# Nanobody substitutions against a Bacteroidales redoxin domain protein

The target was a redoxin domain protein from Bacteroidales.

Target sequence: MANLRGKYVLLDFWGSWCGPCRASHPHLKALQAHYGPQGLEVINIAQENGADARKIWLKAVEEDQMTWTQILNNEDREVCDVVKLYGITAFPTKVLIDPEGKIIVKTVGESAPIDEKLKEVFGN

Starting nanobody, numbered sequentially like the target: QVQLQESGGGLVQAGGSLRLSCAAAGRTSSIFFMGWFRQAPGKEREFVGTMMWIGDITYYADSVKGRFIISRDNAKNTVYLQMNSLKPEDTAVYYCAAGVIRELGRLLRRYWGQGTQVTVSS

All structures and outcomes here were computed, and none was tested experimentally.

## 1. T50R and D56T

The predicted effect of T50R with D56T was highly unfavorable for binding. In the binder's CDR2, Thr50 had rested against target Leu85, while Asp56 had only grazed target Glu100 and Gly101. The variant could not be placed reliably on the target. A long, charged arginine may have fitted poorly beside leucine, but neither substitution was tried alone. Both were dropped.

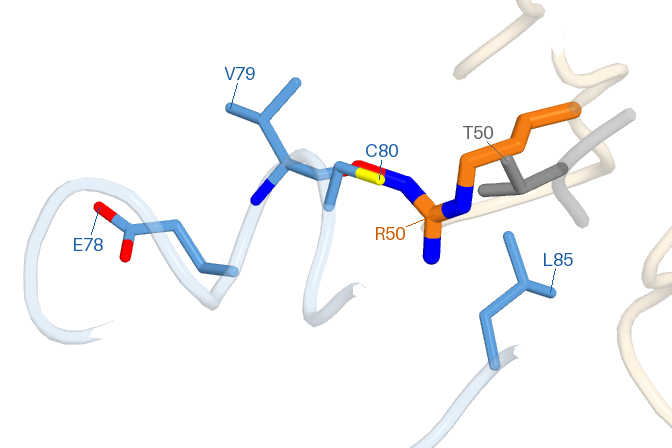
T50R near target Glu78, Val79, Cys80 and Leu85, with the old side chain gray, the new one orange and target residues blue. Here and below, any dashes link polar atoms that lie close in one sampled model; the discussion ignores those that don't recur across predictions.

## 2. L108M

What L108M did to predicted binding was leave it about the same. This CDR3 side chain moved from target Ile71 to Asp76, apparently an even trade. The working design kept Leu108.

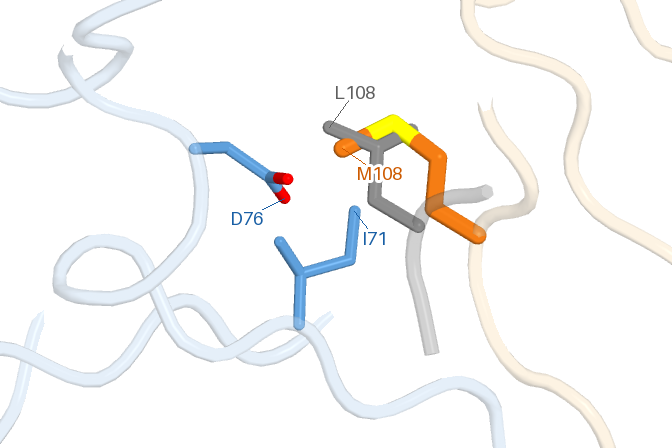
L108M with target Ile71 and Asp76.

## 3. S29Y and M52I

In a word, the prediction for S29Y with M52I was better. Binder Ile52 kept methionine's contacts with target Cys80, Leu85 and Tyr86 and added Val82, so its branched shape may have suited this hydrophobic patch. Binder position 29 made only glancing contact before and after. Elsewhere, binder Phe33 reached target Asp76, and binder Tyr59 left target Lys84. Neither substitution could be credited alone, and both entered the working design.

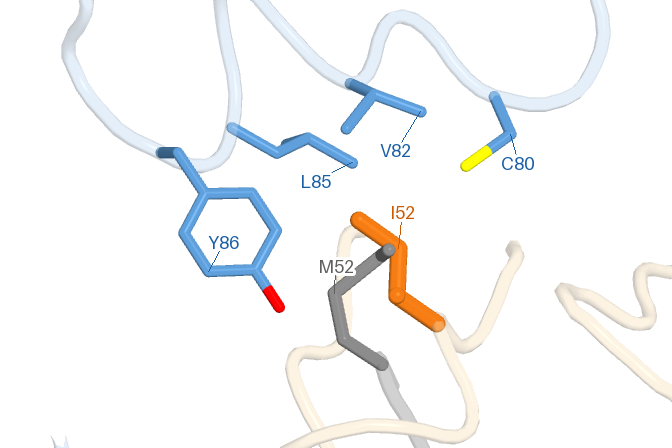
M52I with target Cys80, Val82, Leu85 and Tyr86.

## 4. I52A

For the I52A variant, computed affinity held roughly steady. Alanine still touched target Leu85 and Tyr86 but fell short of Cys80 and Val82. New contacts may have offset the lost packing: binder Ser30 met target Leu4, while target Arg5 gained a salt bridge to binder Asp56 and a hydrogen bond to the backbone of binder Trp53. Ile52 was retained.

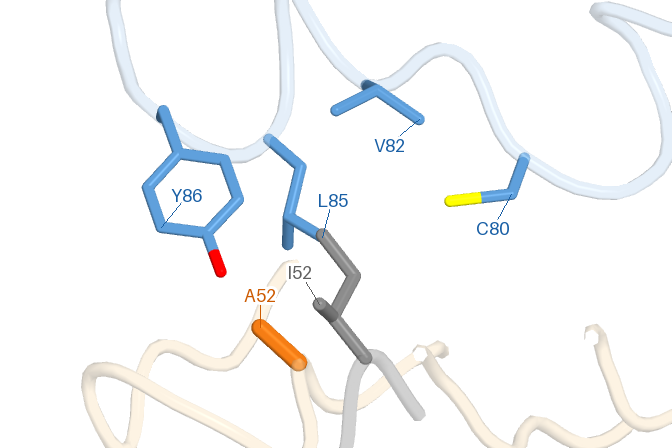
I52A with target Cys80, Val82, Leu85 and Tyr86.

## 5. L107V

The binder bearing L107V was predicted to engage the target less tightly than the working design. Binder Leu107 had packed against target Trp57 and Leu58, whereas valine merely brushed target Arg54 and Gln70. It was probably too short to reach the hydrophobic pair on that helix, and leucine stayed.

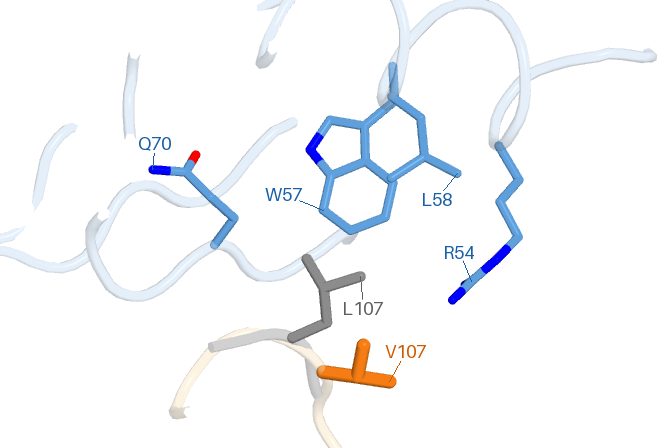
L107V with target Arg54, Trp57, Leu58 and Gln70.

## 6. Y29L, F33L and T50S

The combination of Y29L, F33L and T50S was notable because it severely impaired modelled binding. No dependable arrangement of the complex emerged. Binder Phe33 had covered target Asp76, Val79 and Cys80, and binder Thr50 had touched Cys80 while hydrogen-bonding to the Val79 backbone. Binder Tyr29 had hardly made contact. Shrinking two side chains on one patch may have removed needed packing, though the individual effects were unresolved. None was kept.

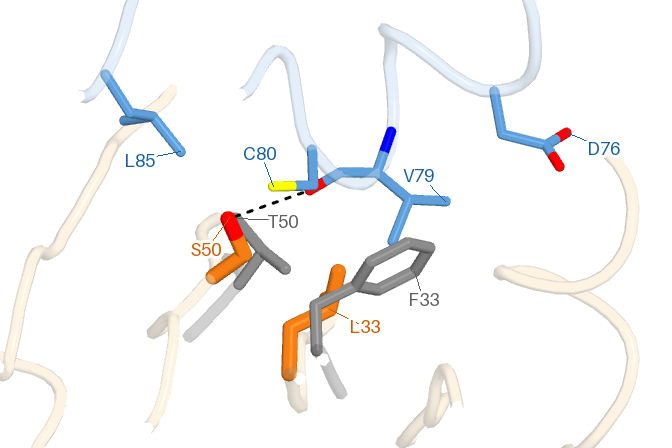
F33L and T50S with target Asp76, Val79, Cys80 and Leu85.

## 7. I101F and R106Q

The computed effect of I101F with R106Q was unfavorable for binding. Binder Phe101 kept target Thr69 and added Ile71. However, binder Arg106 had lain against target Met1 and Trp68 and formed a backbone-to-backbone hydrogen bond with target Gln70, whereas glutamine only skimmed the surface. That loss may have outweighed the gain, and the pair was discarded.

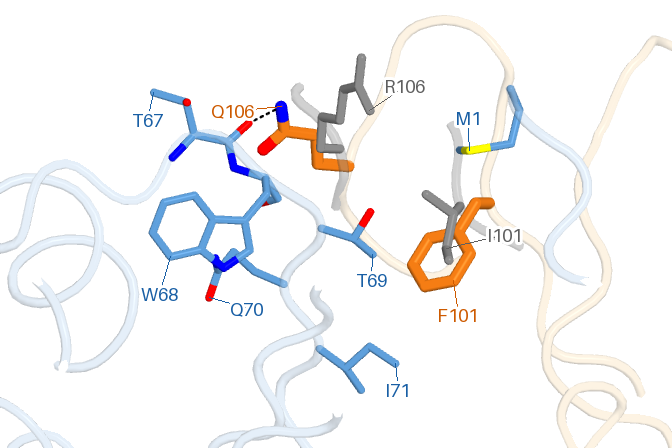
R106Q and I101F with target Met1, Trp68, Thr69, Gln70 and Ile71.

## 8. L107F

L107F left expected binding essentially as it was. Phenylalanine preserved the packing on target Trp57 and Leu58 and extended it to Gln70, while binder Arg106 gained a hydrogen bond to the backbone of target Met66. Unlike valine, the ring seemed long enough to replace leucine. The working design was unchanged.

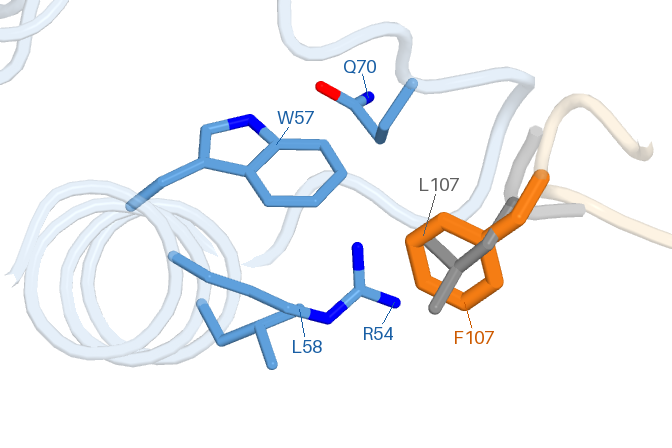
L107F with target Arg54, Trp57, Leu58 and Gln70.

## 9. T28V, I57L and L107F

Summed up in a word, modelled binding with T28V, I57L and L107F was better. Binder position 28 lost a faint contact with target Ala2, and binder Leu57 sat on target Tyr86 as isoleucine had. Binder Phe107 again added target Gln70. Since L107F alone had been neutral, the gain presumably involved at least one of the other substitutions, but the contacts did not explain it. All three were carried forward.

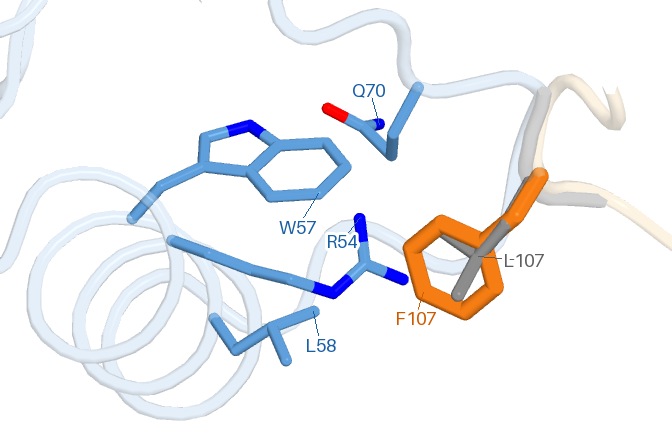
L107F with target Arg54, Trp57, Leu58 and Gln70.

## 10. F32Y, F33Q and I54F

For the variant with F32Y, F33Q and I54F, predicted affinity declined sharply. Its position on the target was uncertain. Binder Phe32 had packed against target Ile43, Ile71 and Val82, and binder Ile54 against target Leu4, Val9 and Ile97. These aliphatic surfaces may have tolerated neither a hydroxyl nor extra bulk, and polar glutamine may have replaced binder Phe33 poorly. All three were rejected.

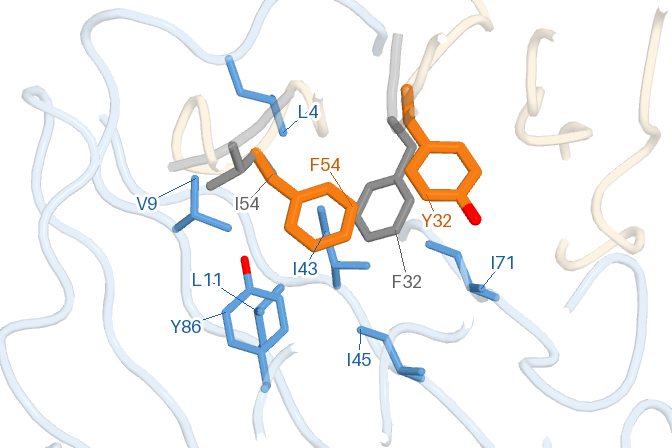
I54F and F32Y with target Leu4, Val9, Leu11, Ile43, Ile45, Ile71 and Tyr86.

## 11. Y59N and R110G

The binder bearing Y59N and R110G was expected to hold the target less tightly than the working design. Binder Tyr59 had hydrogen-bonded to target Lys84 and packed against it and Leu85, but asparagine scarcely reached Leu85. Binder Gly110 offered target Asp76 a backbone hydrogen bond in place of arginine's salt bridge. The binder also shifted, and its Ile52 lost target Cys80 and Val82. Either shortened side chain could have been responsible, and neither was adopted.

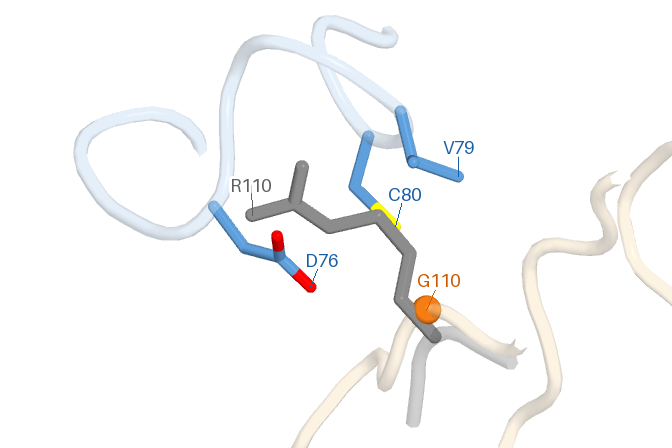
R110G with target Asp76, Val79 and Cys80, the old binder superimposed on the new pose.

## 12. Y59W and L108H

Y59W with L108H merited a look because it impaired computed binding. Binder Trp59 kept target Leu85 but lost Lys84, consistent with a role for the tyrosine hydroxyl. Binder His108 touched target Leu72 as well as Ile71, although a polar ring may have suited them less well than leucine. Despite a new salt bridge from binder Arg106 to target Glu62, the variant was set aside.

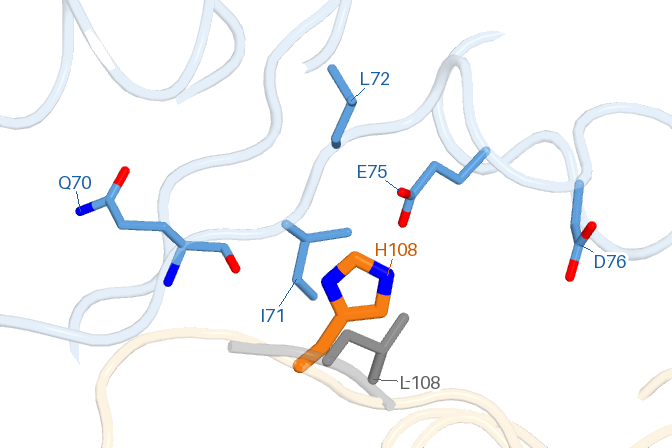
L108H with target Gln70, Ile71, Leu72, Glu75 and Asp76.

## 13. Y29W, S30D and R110Y

The modelled effect of Y29W, S30D and R110Y was strongly unfavorable for binding. Binder Tyr29, which by now hydrogen-bonded to target Glu41, gave way to a tryptophan that engaged target Asn3 instead. Binder Asp30, like serine, made little contact. Binder Tyr110 hydrogen-bonded to target Asp76 but could not pair with its charge. Losing the Glu41 bond or the salt bridge may have mattered, as may lost packing on target Val82 and Tyr86. Nothing was carried forward.

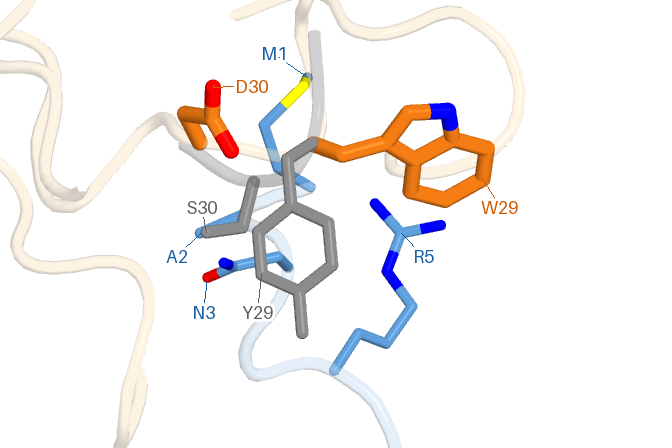
Y29W and S30D with target Met1, Ala2, Asn3 and Arg5, the old binder superimposed on the new pose.

## 14. F32Y, R106N and R110E

What F32Y, R106N and R110E did to predicted binding was weaken it greatly. No reliable complex was obtained. Binder Glu110 would probably have repelled target Asp76, and binder Tyr32 would have brought a hydroxyl among hydrophobic side chains. Binder Asn106 may also have been too short to retain arginine's contacts with target Met66, Thr67 and Trp68. These causes could not be separated, and the working design stood.

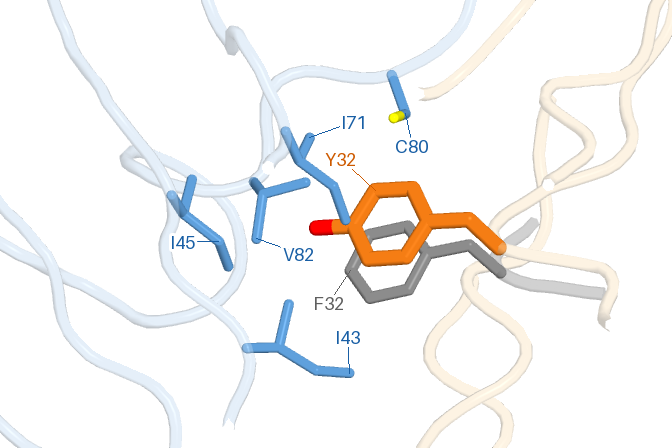
F32Y with target Ile43, Ile45, Ile71, Cys80 and Val82.

## 15. M34V

Put briefly, predicted binding with M34V was far better. Binder Met34 had made no consistent target contact, and valine only grazed target Val79, so direct contact explained little. The smaller, branched residue may instead have repositioned CDR1: binder Tyr29 gained packing on target Leu4 and a hydrogen bond to Lys7, and binder Phe32 reached target Leu11. Binder Tyr59 lost its hydrogen bond to target Lys84, suggesting that this bond was dispensable here. M34V joined the working design.

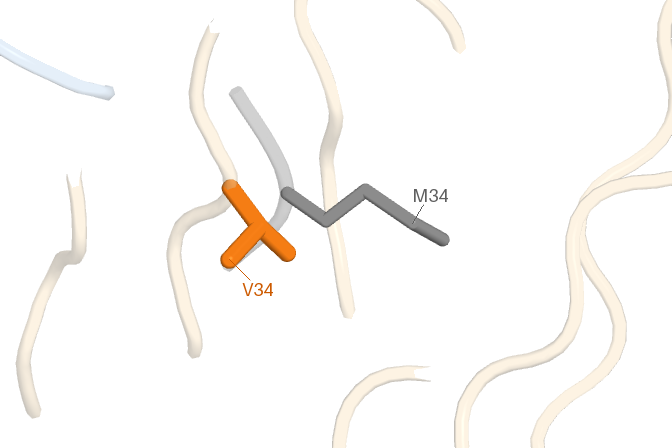
M34V, with no target residue close enough to be drawn.

## 16. V28T, Y29D and V34M

For the variant with V28T, Y29D and V34M, computed affinity fell steeply. Binder Asp29 lost tyrosine's packing and its hydrogen bonds to target Lys7 and Glu41, and may have been repelled by the latter. Binder Phe32 lost target Leu11 and Ile45, while binder position 28 stayed out of steady contact. Because the variant also reversed M34V, the decline could not be assigned to Y29D alone. It was not kept.

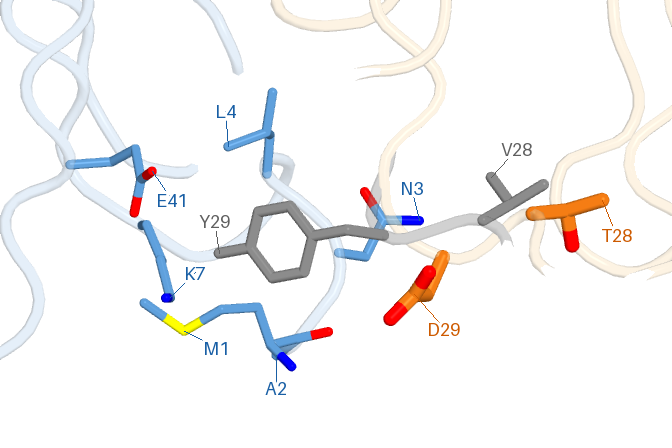
Y29D and V28T with target Met1, Ala2, Asn3, Leu4, Lys7 and Glu41.

## Final design and target preferences

The best design was variant 15, carrying T28V, S29Y, M34V, M52I, I57L and L107F. It was predicted to bind far better than the starting nanobody, with a confidently modelled interface.

Final sequence: QVQLQESGGGLVQAGGSLRLSCAAAGRVYSIFFVGWFRQAPGKEREFVGTMIWIGDLTYYADSVKGRFIISRDNAKNTVYLQMNSLKPEDTAVYYCAAGVIRELGRFLRRYWGQGTQVTVSS

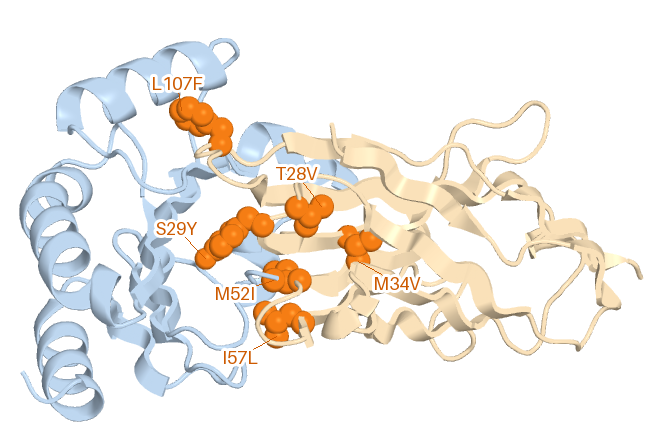
The final complex, with the target pale blue, the binder pale orange and side chains that differ from the start as orange spheres.

The predictions favored a largely hydrophobic binding face. Binder Phe32 and Ile54 covered the aliphatic surface around target Leu4 and Leu11. Binder Phe33, Ile52 and Leu57 covered the stretch from target Val79 to Tyr86, although position 52 tolerated alanine. Target Trp57 and Leu58 were suited by leucine or phenylalanine at binder position 107. Valine was strongly preferred to methionine at binder position 34, probably indirectly.

The favored designs also had polar anchors: binder Tyr29 at target Lys7 and Glu41, binder Thr50 at the target's Val79 backbone, the CDR3 backbone at target Gln70, and binder Arg110 at target Asp76.

The predictions argued against shortening binder position 107 to valine. Less certainly, since these substitutions came in groups, they disfavored added polarity at binder positions 32 and 33, arginine at 50, and replacing the binder's Tyr29, Tyr59, Arg106 or Arg110.